# Mutating a minibinder against divinyl protochlorophyllide a 8-vinyl-reductase

The target was divinyl protochlorophyllide a 8-vinyl-reductase from Paracoccaceae.

Target sequence: MSDHGATDAGGDVARIGPNAILQLIPVLDDVLGRAGRDALFAAADVPVPGPDSGMLPQDQIARLHVQVRRDHPAQAPEMMRRAGLATGDYILANRIPGFAQTIIKLLPPALGARVLSAAIAKHSWTFAGSGVFTIVARAPLTFSIAANPVVALDRAAAPICDWHAAVFECLFTTLVWRQGVEVTETACCAAGAPACIFELRPRAATRPQG

Starting binder: LEIDFEELQKIYDKDKSAMIEALMKSLKEYMLENAPEYFEGKSEEEIEAFFEKRKEQLVEWAKNGEL

Co-folded model of the target and the binder:
Amino acid sequence: MSDHGATDAGGDVARIGPNAILQLIPVLDDVLGRAGRDALFAAADVPVPGPDSGMLPQDQIARLHVQVRRDHPAQAPEMMRRAGLATGDYILANRIPGFAQTIIKLLPPALGARVLSAAIAKHSWTFAGSGVFTIVARAPLTFSIAANPVVALDRAAAPICDWHAAVFECLFTTLVWRQGVEVTETACCAAGAPACIFELRPRAATRPQG
Amino acid sequence: LEIDFEELQKIYDKDKSAMIEALMKSLKEYMLENAPEYFEGKSEEEIEAFFEKRKEQLVEWAKNGEL
Repeated sequence: MSDHGATDAGGDVARIGPNAILQLIPVLDDVLGRAGRDALFAAADVPVPGPDSGMLPQDQIARLHVQVRRDHPAQAPEMMRRAGLATGDYILANRIPGFAQTIIKLLPPALGARVLSAAIAKHSWTFAGSGVFTIVARAPLTFSIAANPVVALDRAAAPICDWHAAVFECLFTTLVWRQGVEVTETACCAAGAPACIFELRPRAATRPQG
Repeated sequence: LEIDFEELQKIYDKDKSAMIEALMKSLKEYMLENAPEYFEGKSEEEIEAFFEKRKEQLVEWAKNGEL
């Protein structure tokens, strides 16, 4: 769908929510130090956004993410995972009303998953930019991000969308499957697929989550 | 101005009860409007038990400060 973001036909680079950068900054500071983080942003030609930044040009996310993988290939998966988990926590604290979270937790898990998935789809422009998010199956729950701009500059042999996977893991673990969720990316735009495909599987329950 | 701890506890308990009722009302309305098929084939007693179990869970979360 070409109607993503603030641009319609023939406009500027689509915009995306800032969390793919903002939540990565503290992780980069911790792993690389402030000087290393600043050098990474400079190498990517991305200005360091302020903590109150709004929507960002999606090409900035792509340039920063590929730079992290290029410069720190061994640490990048874990850094992206940490940033994704922090993004999920931010969404829970700031974007989903507490009333809605309580309702989702009280629903049977299949219905809770359906409600949460619909909410994610409604707001998908924040993490998918010009990409197209769809729910493509429910057993297992399966998400697609077609033409994912976040990894548009990446080339890889295998799926690399650790940030997205960690966001989904955080949200579904917290609200739907409290015993935990395994999120597996089974196809990836960076590896040549037309879409990034994520399968979400609840872990086997060992006791009530609480 | 003095604060009676027993009276403060009653005020807190009343507010939790109102919040629980509002949440249960919203849950019922949501499921009836958006997922009525969940109740297909269920007796009235099964439906009542379903919501009573969720209300008990909500009360437990409120007692534990998890609301």

Every structure here was modelled, and every verdict on binding is a prediction from the modelled interface rather than a measurement.

The first variant was Y30F, and predicted affinity increased. Y30, in the binder's second helix, had rested against the target's L107 and V115. Phenylalanine kept both contacts and also reached target L111. The mutation removed only a hydroxyl, so a fully nonpolar ring probably suited these hydrocarbon side chains better. This variant became the current lead.

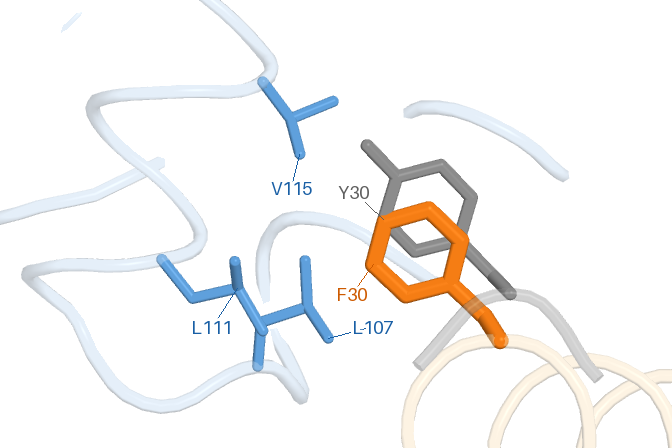
Y30F, with the old side chain in gray, the new one in orange, and target residues L107, L111 and V115 in blue. These views use one predicted model apiece and draw its polar contacts as dashes; the discussion ignores those that don't recur across predictions.

With L27Y added to that lead, computed binding went down sharply. L27, also in the second helix, had sat against the target's L106 and L107, whereas the tyrosine variant could not be placed reliably on the target. There were no new contacts to interpret, but a large ring with a polar tip may have been a poor fit for the space leucine occupied. L27 stayed.

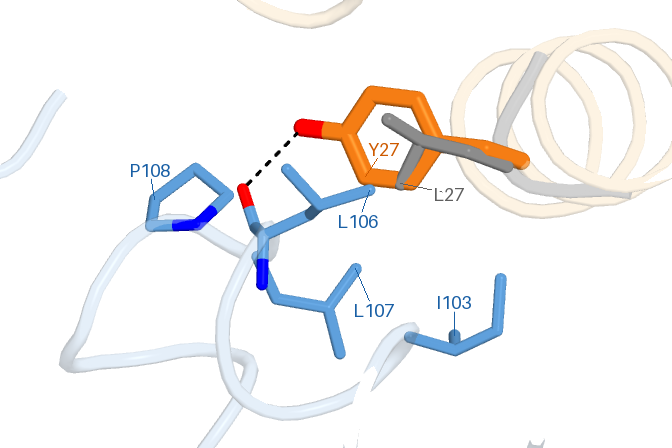
L27Y with target residues I103, L106, L107 and P108.

L27D+R54L was predicted to weaken binding greatly, and it too gave no trustworthy model of the complex. Aspartate put a charge where the binder had met two target leucines. In the binder's third helix, R54 had both touched target L106 and hydrogen bonded to its backbone, a bond that a leucine side chain cannot make. Either mutation could have done the damage, and neither was kept.

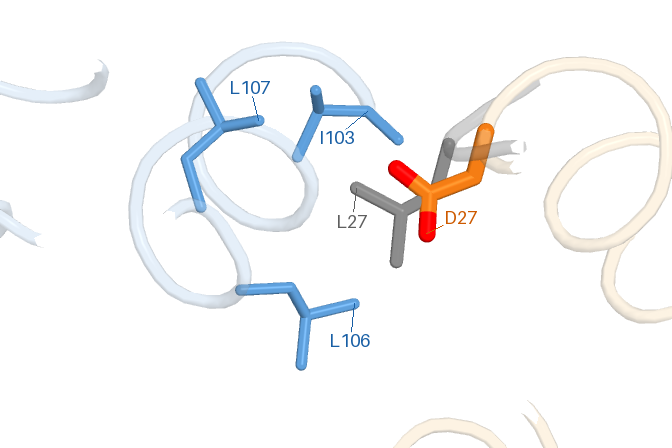
L27D near the target's I103, L106 and L107.

For R54I, predicted binding was weaker than for the current lead. Isoleucine still touched target L106 but lost the backbone hydrogen bond, and the binder shifted. Its I3 reached target V115 and its F5 reached target P97 and F99, while its L23 left target F99 and T102 and its L27 left target L106. The new contacts apparently did not make up for what was lost.

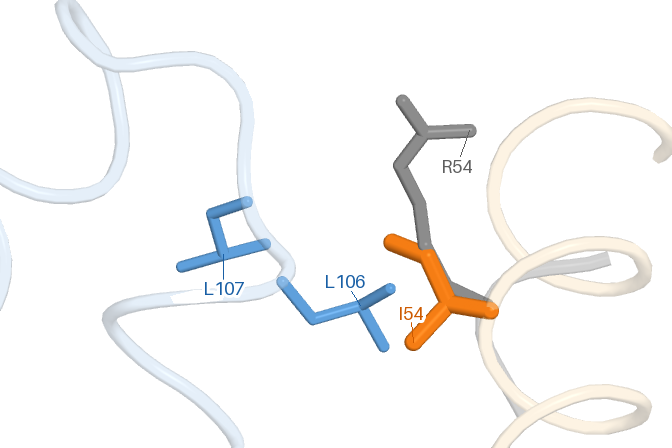
R54I beside target residues L106 and L107.

R54K decreased predicted affinity. Lysine preserved the positive charge, the contact with target L106 and the hydrogen bond to its backbone, and the one contact lost was elsewhere, between binder L23 and target T102. The contacts explain little here, but they suggest that the hydrogen bond was not all that arginine offered. Its longer reach or flat guanidinium group may also have mattered.

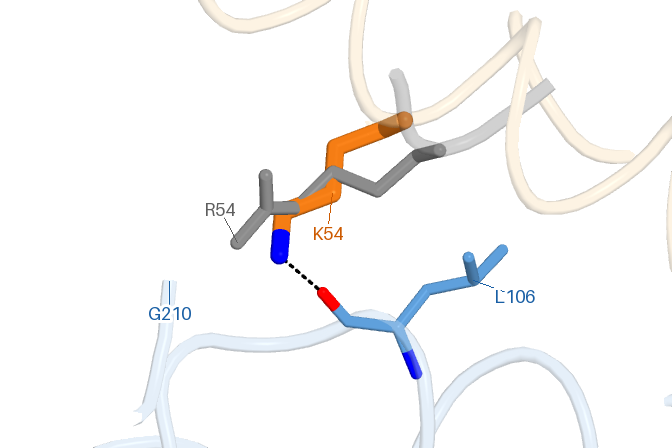
R54K with the target's L106 and G210.

Next came A35L, and computed binding went down. A35 lay in the loop between the binder's second and third helices, against target L111. Leucine touched the same residue, so the extra hydrophobic bulk found no new partner. The contacts gave no clear cause for the decline, though the loop may accommodate a small side chain more easily. The lead kept its alanine.

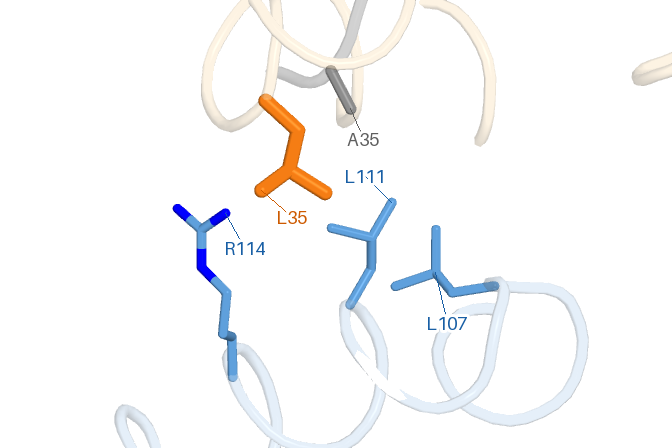
A35L near target residues L107, L111 and R114.

R54W made predicted binding much weaker. Where arginine had held target L106 through packing and a hydrogen bond, the tryptophan variant had no dependable placement. A broad, rigid ring is plausibly a poor substitute for a long, flexible, charged side chain. Since isoleucine and lysine had also fallen short, bulk alone could not account for the preference at this position, and R54 remained.

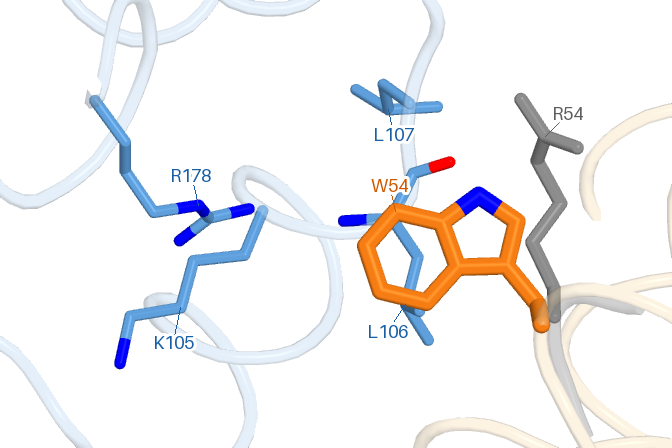
R54W with target residues K105, L106, L107 and R178.

Predicted affinity decreased with M31T. In the current lead, M31 extended from the second helix to the target's L107 and P108. Threonine kept P108 and picked up target L111, but no longer touched L107. It is shorter and more polar than methionine, and its branching next to the backbone is less favorable in a helix, any of which could have contributed. The mutation was dropped.

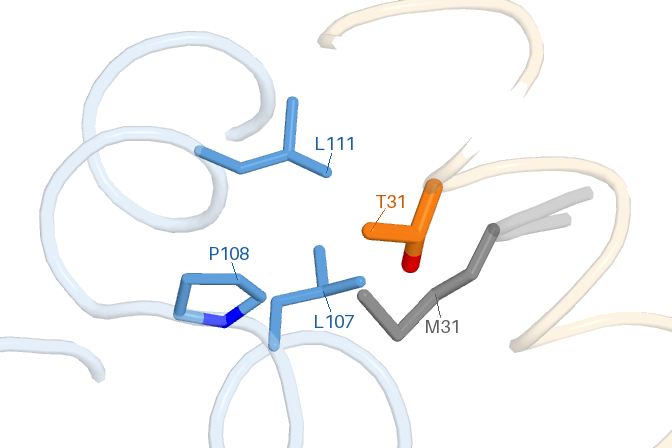
M31T beside the target's L107, P108 and L111.

M31L+E56Q produced a large increase in predicted affinity. Leucine at position 31 retained target L107 and exchanged target P108 for L111. Position 56, in the third helix, had no lasting contact with the target as either glutamate or glutamine. The binder also settled into a different pose, in which its D4 formed a salt bridge with target K122 and its F5 met target F99 and A100. In exchange, binder L23, L27 and F30 gave up target T102, L106 and L107, respectively.

Its place at the interface makes M31L the likelier cause, and unlike threonine, leucine is nonpolar and favors helices. Neither mutation was tried alone, however, so the gain belongs to the pair. Both joined Y30F in the current lead.

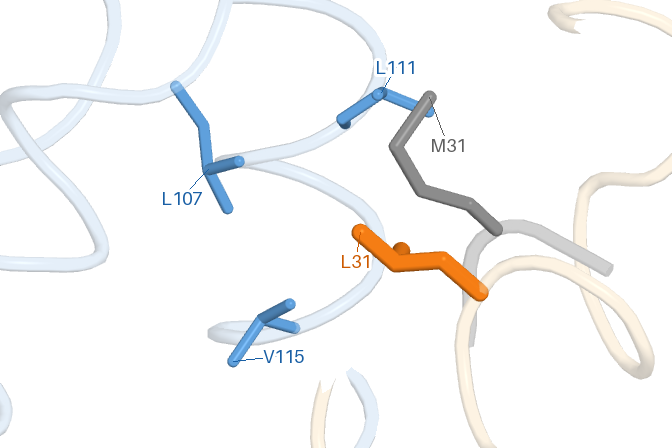
M31L with target residues L107, L111 and V115.

L67F left predicted binding essentially unchanged. L67, at the binder's C terminus, had touched target T102, and phenylalanine touched target F99 instead. One contact seems to have been traded for another of similar value, with no evident bonus for bringing two aromatic rings together. The current lead retained leucine.

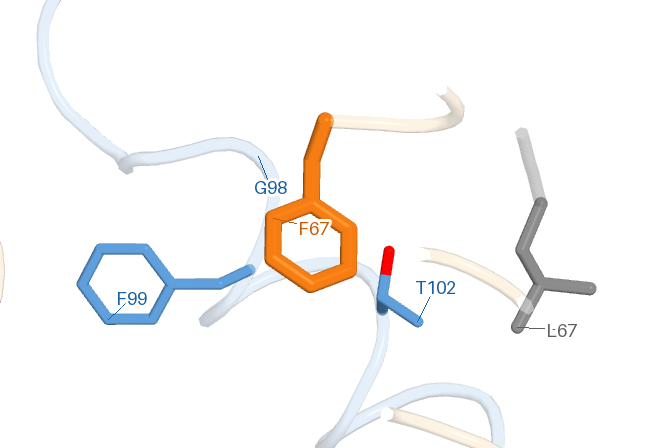
L67F near the target's G98, F99 and T102.

With F5Y+L27F, computed binding fell steeply. F5, in the binder's first helix, had lain against target F99 and A100, but tyrosine made no persistent contact. Position 27 moved from target I103 and L107 to L106 and L107. As the pose changed, binder F30, A35 and W61 gained target L107, L111 and K105, respectively. Meanwhile, the salt bridge from binder D4 to target K122 broke, and binder Q9 and Y12 lost target F99.

Much of the binder's N-terminal grip had therefore gone. The added hydroxyl at position 5, the larger side chain at 27, or both may have dislodged it. Neither was carried forward.

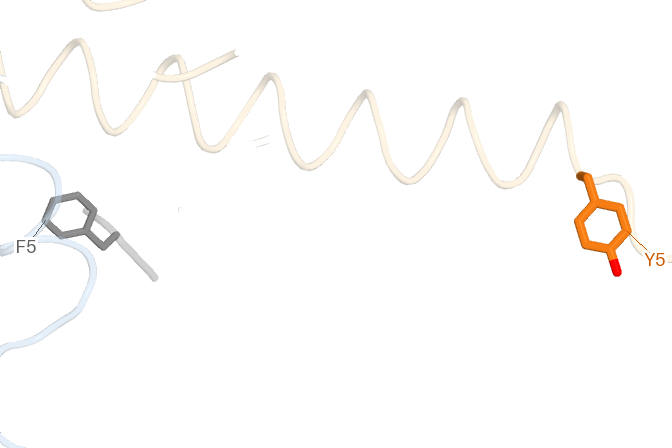
F5Y, with no target residue near enough to be drawn.

L58V was predicted to weaken binding by a wide margin. L58, in the third helix, had touched target T102, while valine touched target L106. Farther away, binder D4 lost its salt bridge to target K122 and binder Y12 lost target F99. Valine is only one carbon smaller and is also hydrophobic, which suggests that leucine's particular reach and shape helped seat the binder. L58 was kept.

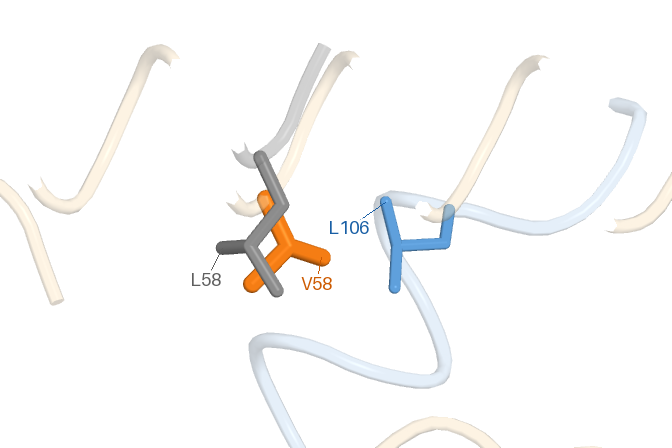
L58V beside target residue L106.

For M19L+F30V, predicted affinity went down. M19, in the second helix, had reached target F99, but leucine found no regular partner. F30 had by now spread across target R114, V115 and A118, whereas valine met target I103 and V115. The binder moved, bringing its N34, R54 and W61 against target V115, P108 and K105, respectively, while its D4, Y12 and A35 parted from target K122, F99 and R114. Both replacements shortened a side chain that had been in contact, so lost reach at either site is a plausible cause. The lead did not change.

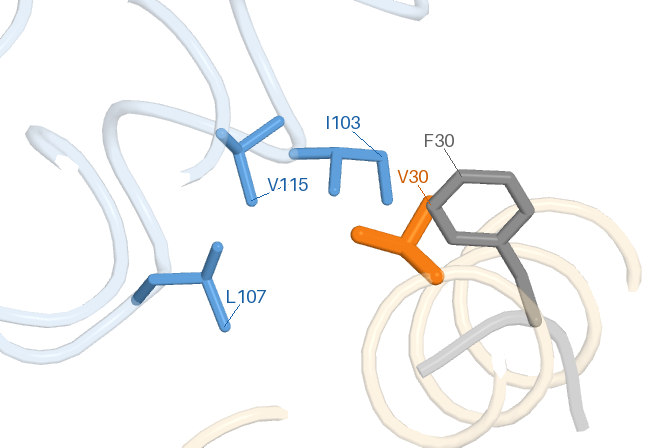
F30V with target residues I103, L107 and V115.

W61L was predicted to strengthen binding. W61, in the third helix, had covered target G98, F99 and T102 and hydrogen bonded to T102. Leucine only grazed target T102 and L106, so the contacts do not explain the gain. One possibility is that removing the bulky ring let the surrounding interface settle more comfortably. W61L became part of the current lead.

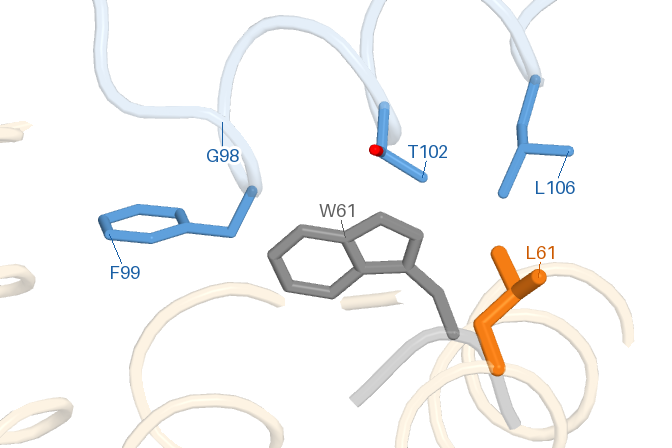
W61L near the target's G98, F99, T102 and L106.

Predicted binding was far weaker with I3F+L27F. I3, in the binder's N-terminal loop, had touched target V115, but phenylalanine there held no consistent contact. Position 27 kept target I103 and swapped target L107 for V115. Binder L23 gained target F99, but binder F5 and Q9 both lost it, and a salt bridge from binder E2 to target K122 disappeared. This pair was discarded too. L27F was never tested alone, but every variant with a ring at position 27 had fared much worse than its lead, which points to a limit on size or shape there.

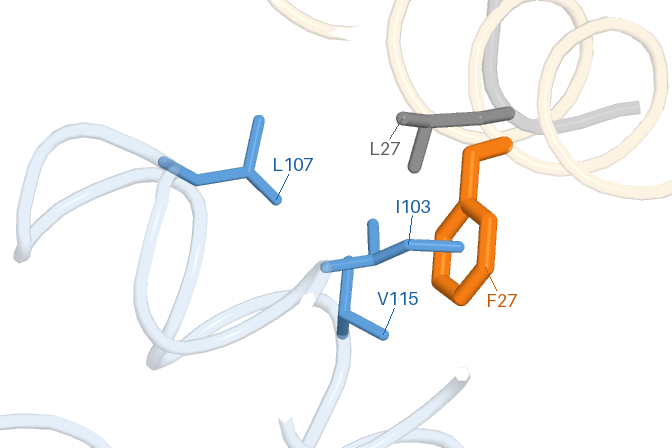
L27F with target residues I103, L107 and V115.

With K16P+K53E, computed binding stayed about level. Neither position 16, in the second helix, nor position 53, in the third, made sustained contact with the target before or after. That is probably why a proline and a charge reversal, both chemically drastic, together had so little effect. They were not adopted.

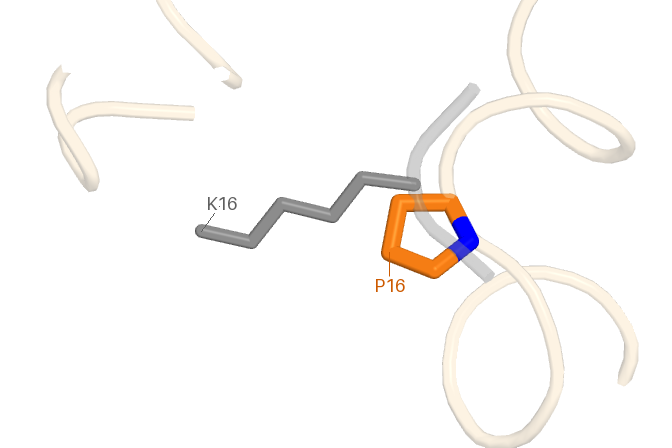
K16P, with no target residue within drawing distance.

The best design overall was Y30F+M31L+E56Q+W61L. Its predicted binding was far stronger than that of the starting binder, and its interface was modelled with confidence.

Final binder: LEIDFEELQKIYDKDKSAMIEALMKSLKEFLLENAPEYFEGKSEEEIEAFFEKRKQQLVELAKNGEL

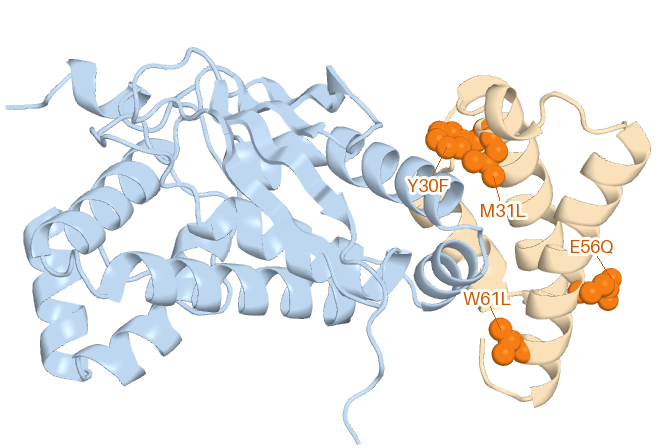
The whole final complex, with the target in pale blue, the binder in pale orange, and side chains that differ from the start as orange spheres.

Taken together, the predictions favored a binder that covered the target's hydrophobic F99, I103, L106, L107, L111 and V115 with well-fitted nonpolar side chains. At the center, that meant leucine at binder position 27 against target I103 and L107, and leucine at 58 against target T102, I103 and L106. Phenylalanine was preferred to tyrosine at 30, and leucine to tryptophan at 61. Leucine at 31, facing target L107 and L111, was favored in combination with E56Q. In the final model, binder F5, L8, Q9, Y12 and M19 surrounded target F99, while binder Y38 and F50 covered target P108 and L111, although none of these was tested individually.

Among the polar contacts, the predictions favored arginine at binder position 54, hydrogen bonded to the backbone of target L106, over every replacement tried. The final model also paired binder E2 with target K122 and binder E37 with target R114, suggesting a role for acidic residues at the edges.

The predictions argued against aromatic rings at binder position 27 and, less certainly, a charge there. They also disfavored threonine at 31, valine at 58 and leucine at 35. Several weaker-ranked variants lost contact with both F99 and K122 on the target, so mutations that pull the binder's N-terminal segment away from those residues looked worth avoiding as well.